Substitutions in a minibinder designed against a HEPN domain-containing protein

Target, a HEPN domain-containing protein from Pseudomonadota: MTPEALMSKAVRALESARLLLGSGDIDGACNRAYFAMFDAAKAALIELVPDIDPALAKTHSGLISAFSLHLVKGGTLPVEMGRSLNRAHETRQIADYTGDKVSLEQAKVLVEQASLFVETAHARIRAAP

Starting binder, 67 residues: MFERLIYRVRIAKRGFVRAMRRRAARNPPAANPDDEEEIVDALDDLFQDIEDKLLQMVIEYEERAAQ

Computed backbone of the complex, before any changes:
């Protein structure tokens, strides 16, 4: 999938997250916000890291590690984006698969972080020569 | 109606993952080149696409109803 297609998918997931948050579906909002970040992170890896090893992205954890290693530690993207992506992944796992509750406040913060993440990744991709 | 479908899809995914994890617990860890995380993540990605399409249909339906 192309970086452009992944960014479009990320924007749609973010729209869905806002819809679900507004309707009170906290678990769904967390899920969509995470996937917005995940798809944007994949787009950034493909666009900004030449010769990235596709085997490093067999799992979500592997993709998140590759994002941190190649884009955050390399200085291409802010450290806060690596932290946000990790936190989103953890919160989404709780919302999807445990009986533990995610608060409305946590979901609002996550959707805000997803919005900033997608915008920042997209701007960096568009700035690439 | 679409909200009920989205909820049912979500419940089905959780049910499948729970059943798969119970099967893995009965078969203690042998070296498995295809670990559970890869399968669960592939299912998550598949269900993301289904849920996105359902949610987009809800958005479009509500926009038409408001005209």
């Amino acid at each position: 999938m192309t970086p452009e297609a992944l960014m479009s998918k990320a924007v749609r997931a973010l729209e869905s997250a806002r819809l679900l948050l507004g309707s009170g579906d906290i678990d769904g909002a967390c899920n969509r916000a995470y996937f917005a970040m995940f798809d944007a992170a994949k787009a950034a890896l493909i666009e900004l890291v030449p010769d990235i090893d596709p085997a490093l992205a067999k799992t979500h954890s592997g993709l998140i590690s590759a994002f941190s290693l190649h884009l955050v530690k390399g200085g291409t993207l802010p450290v806060e984006m690596g932290r946000s992506l990790n936190r989103a992944h953890e919160t989404r796992q709780i919302a999807d698969y445990t009986g533990d509750k995610v608060s409305l406040e946590q979901a609002k913060v996550l959707v805000e972080q997803a919005s900033l993440f997608v915008e920042t990744a997209h701007a960096r991709i568009r700035a690439a020569p | 109606m679409f909200e009920r479908l989205i909820y049912r899809v979500r419940i089905a995914k959780r049910g499948f993952v729970r059943a798969m994890r119970r099967r893995a617990a009965r078969n203690p860890p042998a070296a498995n080149p295809d670990d559970e995380e890869e399968i669960v993540d592939a299912l998550d990605d598949l269900f993301q696409d289904i849920e996105d399409k359902l949610l987009q249909m809800v958005i479009e339906y509500e926009e038409r109803a408001a005209q």

The target site was mostly helical, with basic residues (Lys9, Arg32, Arg92), acidic residues (Asp25, Asp27, Asp39, Asp96) and nonpolar or aromatic surfaces (Leu19, Leu20, Phe35, Tyr97). All structures and outcomes were computed, and nothing was measured. Each step modified the best sequence so far, called the working design. Initially this was the starting binder, which could not be placed reliably on the target.

1. R10I/D41R/D45L/L55R was disfavored by the calculation and dropped. Neither sequence had a dependable pose, so contacts could not explain the difference.

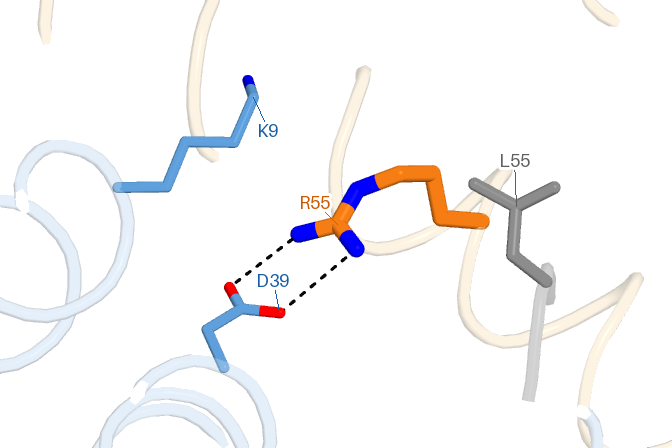
L55R near target Lys9 and Asp39, with the old binder overlaid on the new pose; in all close-ups the old side chain is gray, the new one orange and target residues blue. In every panel, a dashed line is a polar contact in that particular model; the text follows the consensus of the predictions, so the two can differ.

2. Q48R was predicted to be helpful and entered the working design. The binder now took a defined pose, in which Arg48, on helix 2, formed a salt bridge with target Asp39, rested against target Lys9 and Phe35, and made a backbone hydrogen bond with target Arg32. These contacts apparently outweighed the nearby positive charges of target Lys9 and Arg32.

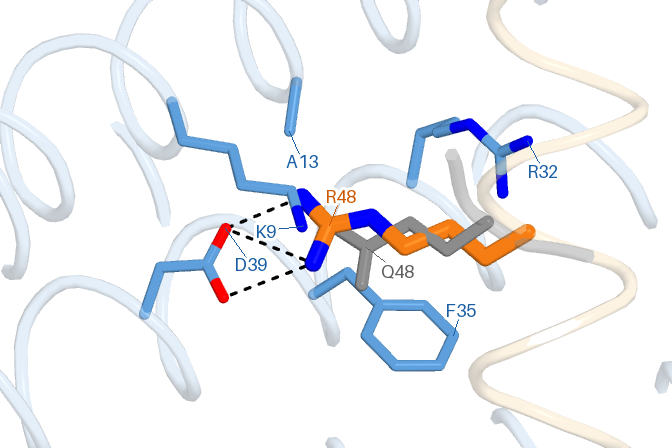
Q48R with target Lys9, Arg32, Phe35 and Asp39.

3. R10P/E38L/D44E/E51I was strongly disfavored and left no reliable pose. Binder Arg10, Asp44 and Glu51 had formed salt bridges with target Asp25, Arg92 and Arg32, respectively, while Glu38 had lain against target Lys58 and Thr59. Proline may also have distorted helix 1, but no single cause was isolated.

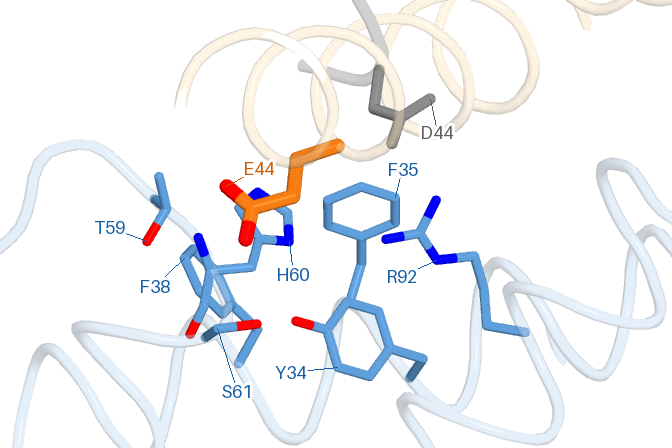
D44E, overlaid on the earlier pose, near target Phe35, His60 and Arg92.

4. The calculation favored E3R/V58L, and both substitutions were kept. Neither old residue had touched the target consistently. Arg3, on helix 1, now hydrogen-bonded to target Ser23, and the longer Leu58, on helix 2, reached nonpolar target Leu19. Binder Leu55 gained packing against target Leu20 and Arg32, while binder Arg48 lost its backbone hydrogen bond. Either substitution could have supplied the benefit.

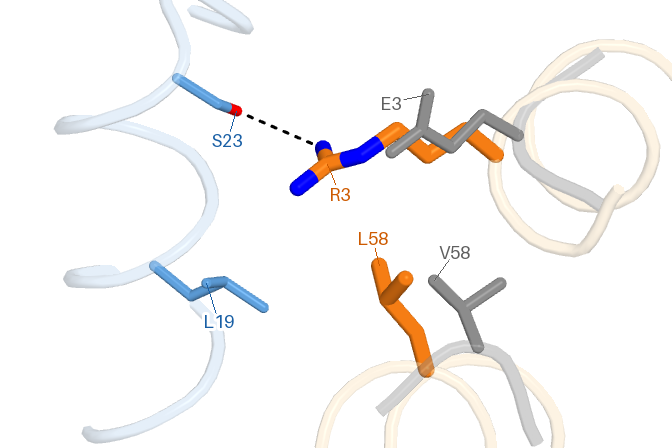
E3R/V58L with target Leu19 and Ser23.

5. K13F was predicted to be very harmful. Lys13, on helix 1, had paired with target Asp96 and lain against target Tyr97, whereas phenylalanine made no lasting contact. Binder Arg14 also lost its hydrogen bond to the target Asp96 backbone, and binder Asp44 its packing against target Tyr97. Position 13 thus seemed to need a positive charge.

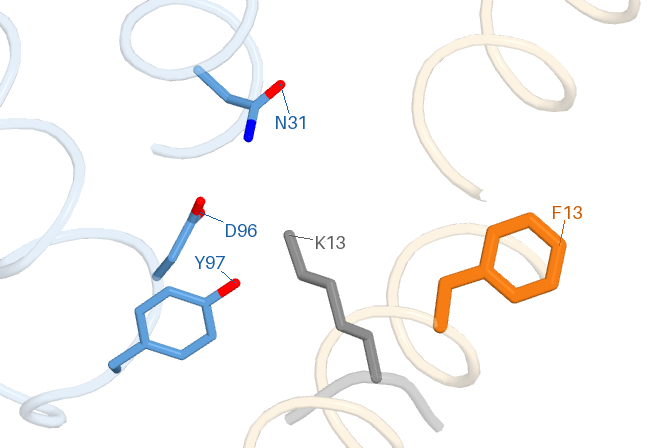
K13F with target Asn31, Asp96 and Tyr97.

6. The reversion R48Q was disfavored, so arginine stayed. Glutamine still met target Phe35, but it lost the packing against target Lys9 and offered target Asp39 a hydrogen bond in place of a salt bridge. As in step 2, the charge pair seemed worth the nearby repulsion.

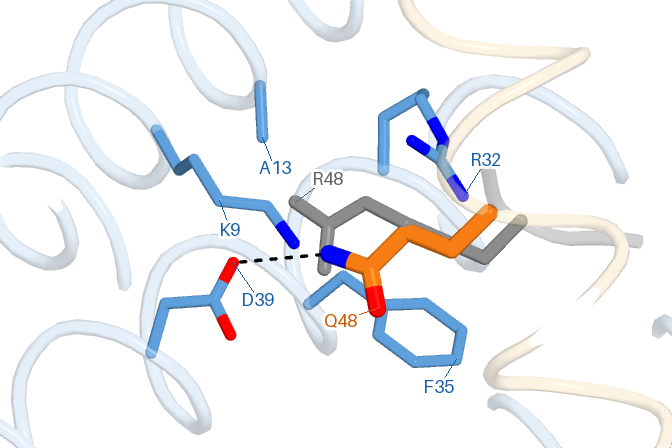
R48Q with target Lys9, Arg32, Phe35 and Asp39.

7. E38A was predicted to be harmless, but brought no gain and was not kept. Alanine, on helix 2, retained contact with target Lys58 and lost it with Thr59, suggesting that the glutamate side chain contributed little at this target loop.

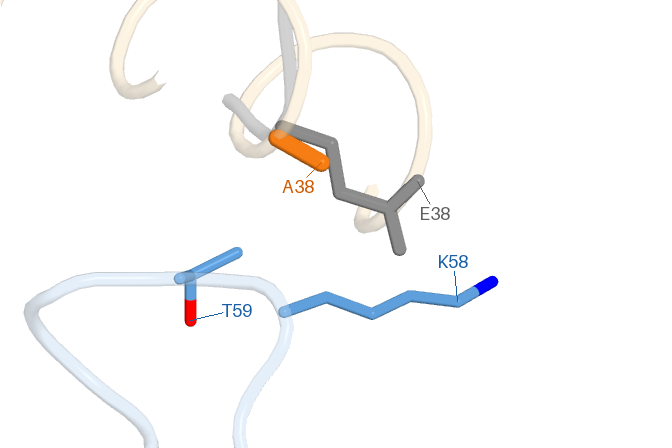
E38A with target Lys58 and Thr59.

8. The calculation strongly disfavored R10A/R48Y. Ala10 lost the salt bridge to target Asp25. Tyr48 packed broadly against target Lys9, Ala13, Arg32, Phe35 and Asp39, but traded the salt bridge to Asp39 for a hydrogen bond. Binder Arg14 also lost its hydrogen bonds to the target backbone at Ala95 and Asp96. Added packing apparently could not replace these polar contacts, although each substitution's share was unknown.

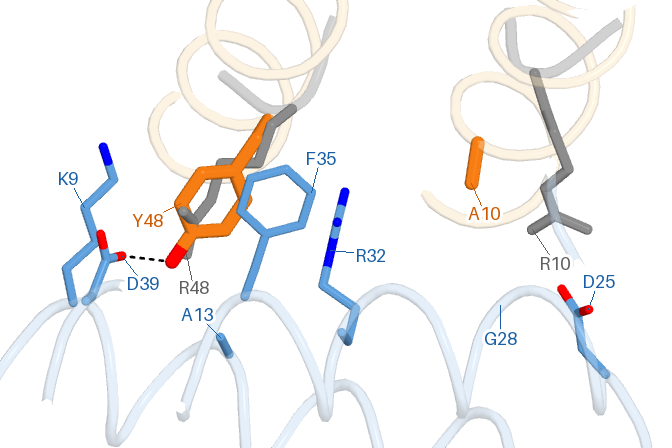
R10A/R48Y with target Lys9, Asp25, Arg32, Phe35 and Asp39.

9. E51D was predicted to be harmful. Glu51, on helix 2, had formed a salt bridge with target Arg32, which aspartate only grazed. The charge was unchanged, so the shorter reach was the likely cause.

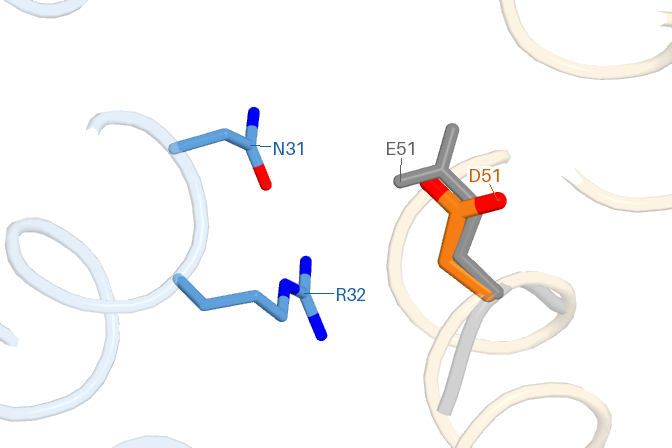
E51D with target Asn31 and Arg32.

10. K13R was favored and carried forward. Like lysine, arginine paired with target Asp96 while lying near target Arg92, but it hydrogen-bonded to target Tyr97 where lysine had only packed. Binder Arg14 gained a salt bridge to target Asp96, and binder Asp44 no longer sat close to that like charge. Read with step 5, this suggested that the position rewarded a positive group with extra hydrogen-bond donors.

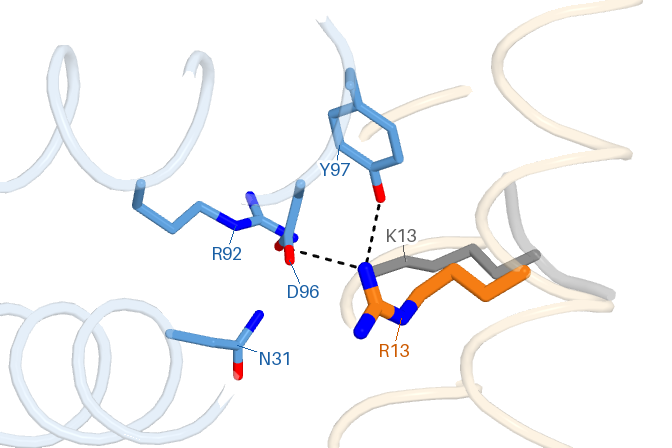
K13R with target Asn31, Arg92, Asp96 and Tyr97.

11. A12R/I59V was predicted to be very harmful. Position 12, on helix 1, made no steady contact before or after. On helix 2, Ile59 had rested against target Glu15, whereas the smaller valine only brushed target Leu19. Binder Leu55 and Leu58 lost their packing against target Ser16 and Leu19, respectively, and binder Arg14 its hydrogen bond to the target Ala95 backbone. This loosening could not be assigned to either substitution.

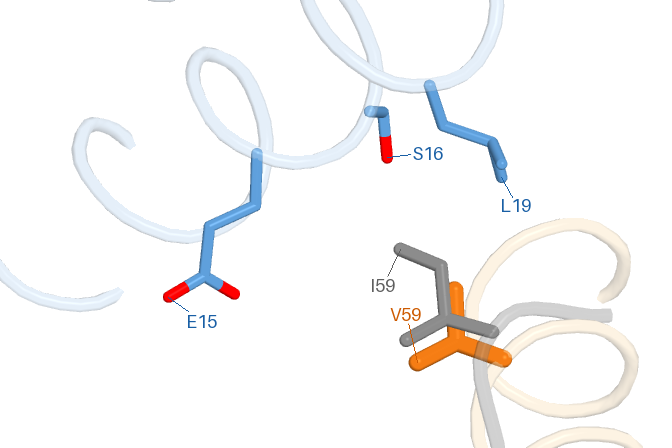
I59V with target Glu15, Ser16 and Leu19.

12. R10I/V17Q/D44M/R48D was disfavored, and the pose shifted. Asp48 paired with target Lys9 and Arg32 but faced the like charge of target Asp39. Ile10 lost the salt bridge to target Asp25, Met44 exchanged polar contacts with target Arg92 and Tyr97 for packing against target Phe35, and position 17 moved from target Tyr97 to Asp96. Binder Arg13 also lost its bonds to target Asp96 and Tyr97. The new contacts seemingly did not offset these losses.

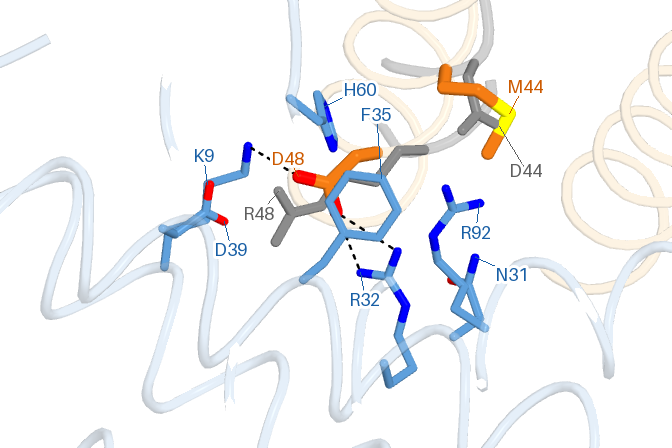
D44M/R48D with target Lys9, Arg32, Phe35, Asp39 and Arg92.

13. R14H/D41N was strongly disfavored, and the binder could no longer be placed with confidence. Arg14, on helix 1, had formed salt bridges with target Asp27 and Asp96, hydrogen-bonded to the target backbone at Ala95 and Asp96, and lain against target Tyr97. Asp41, on helix 2, had bonded to the target His60 backbone. Histidine, shorter and mostly neutral, probably could not sustain the arginine's network, although D41N may have contributed.

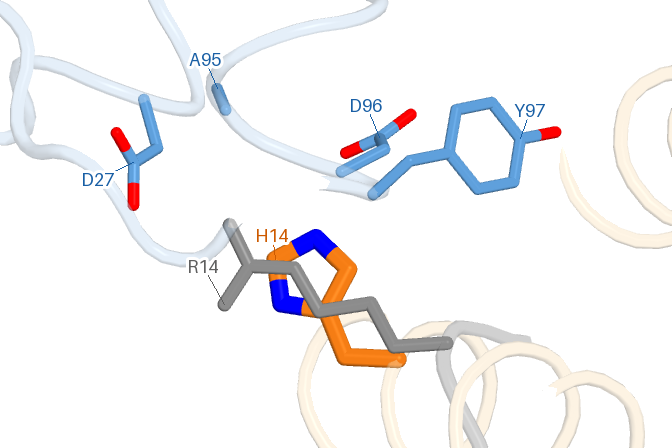
R14H with target Asp27, Ala95, Asp96 and Tyr97.

14. E38Q/D41E/D52L/E62D, all on helix 2, was predicted to be very harmful and gave no trustworthy pose. Leucine removed the charge that had paired binder Asp52 with target Arg32, and lengthening Asp41 may have spoiled its fit against target His60. Binder Glu38 had seemed dispensable in step 7, and Glu62 had only grazed target Leu19, making those positions less likely causes.

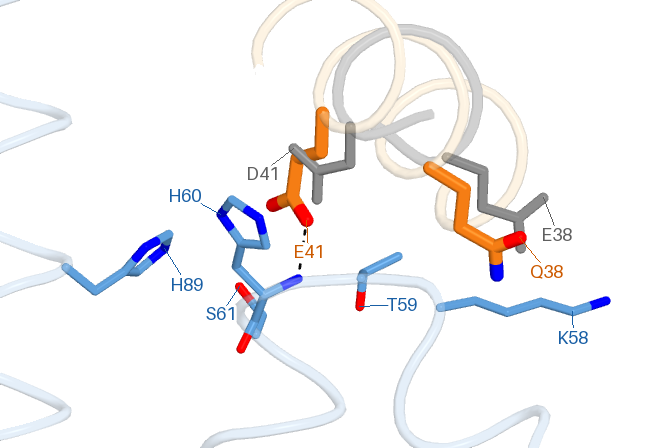
E38Q/D41E with target Lys58, Thr59, His60 and Ser61.

15. The calculation favored V17I/M20V/L55Y/I59V, which became the working design. Tyr55 laid a larger side chain against target Ser16, Leu20 and Arg32, which leucine had also touched. Position 59 moved from target Glu15 to Ser16, position 17 stayed on target Tyr97, and position 20 still had no steady contact. Binder Asp52 gained a salt bridge to target Lys9, and binder Asp41 and Glu62 settled against target Thr59 and Leu19. Binder Asp49 and Glu51 lost their salt bridges to target Lys9 and Arg32. No substitution could be credited alone, but I59V, rejected with A12R, was tolerated in this combination.

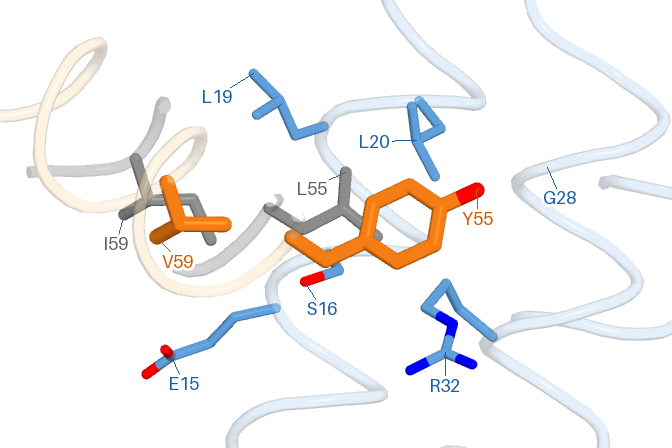
L55Y/I59V with target Glu15, Ser16, Leu19, Leu20 and Arg32.

16. The reversion I17V was neither favored nor disfavored, and Ile17 was retained. Both branched side chains lay against target Tyr97, so the extra methyl group probably did not account for the gain in step 15.

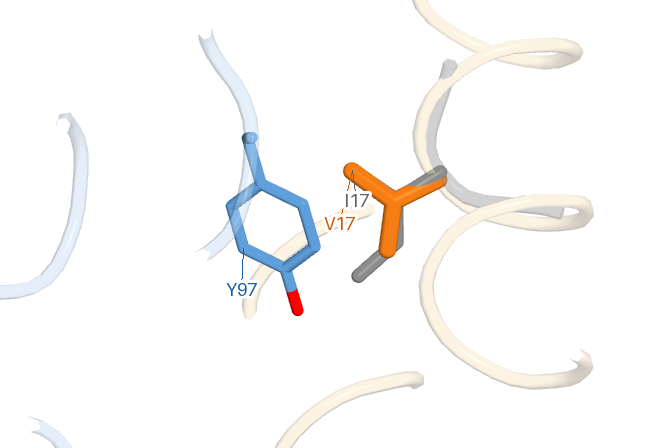
I17V with target Tyr97.

17. E63R was predicted to be harmless but no better, and was not adopted. Glu63, late in helix 2, had sat near the like charge of target Glu15. Arginine hardly touched that residue, suggesting that charge mattered little at this edge of the interface.

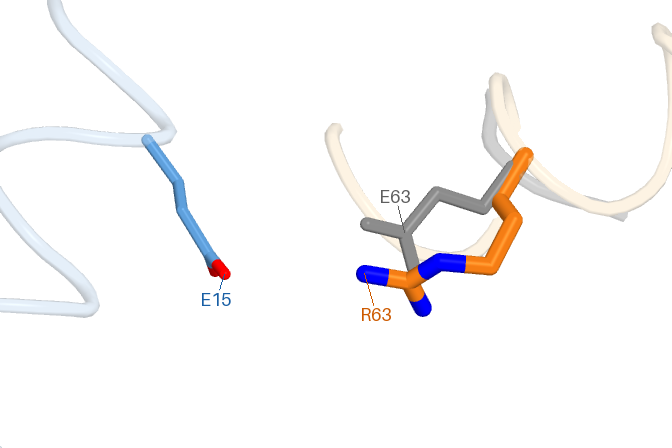
E63R with target Glu15.

The best design came from step 15 and carried E3R/K13R/V17I/M20V/Q48R/L55Y/V58L/I59V. It was strongly favored over the starting binder, and its interface was predicted with confidence.

Final binder: MFRRLIYRVRIARRGFIRAVRRRAARNPPAANPDDEEEIVDALDDLFRDIEDKLYQMLVEYEERAAQ

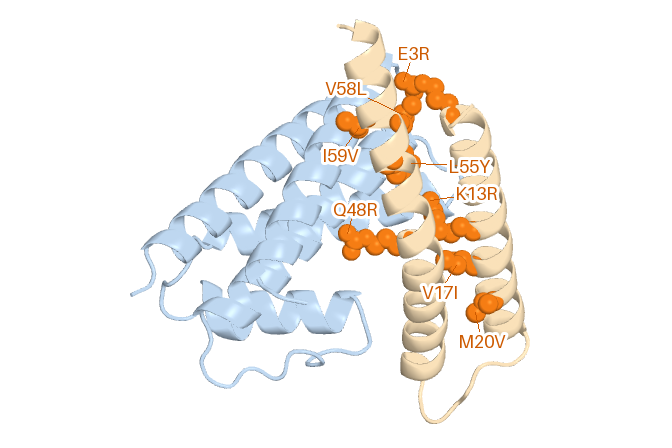
The final complex, with the target pale blue, the binder pale orange and side chains that differ from the start as orange spheres.

On binder helix 1, the predictions favored long, positive side chains facing target acids: Arg10 at target Asp25, Arg13 at target Asp96, and Arg14 at target Asp27 and Asp96. Valine or isoleucine at position 17 suited target Tyr97. On helix 2, they favored Arg48 against target Asp39 and Phe35, together with aspartates at 41, 44 and 52 facing target His60, Arg92 and the Lys9 and Arg32 pair, respectively. The favored designs also set bulky residues at 55 and 58 against target Leu20 and Leu19, and Arg3 at target Ser23. The evidence was firmest for binder Arg13 and Arg48, which were tested singly, whereas most other preferences came from grouped substitutions.

Binder positions 38 and 63 tolerated the changes tried. The calculations argued against an uncharged residue at 13 or 48, against shortening Glu51 while it paired with target Arg32, and against combinations that replaced binder Arg10, Arg14 or the interface aspartates, even where new packing appeared.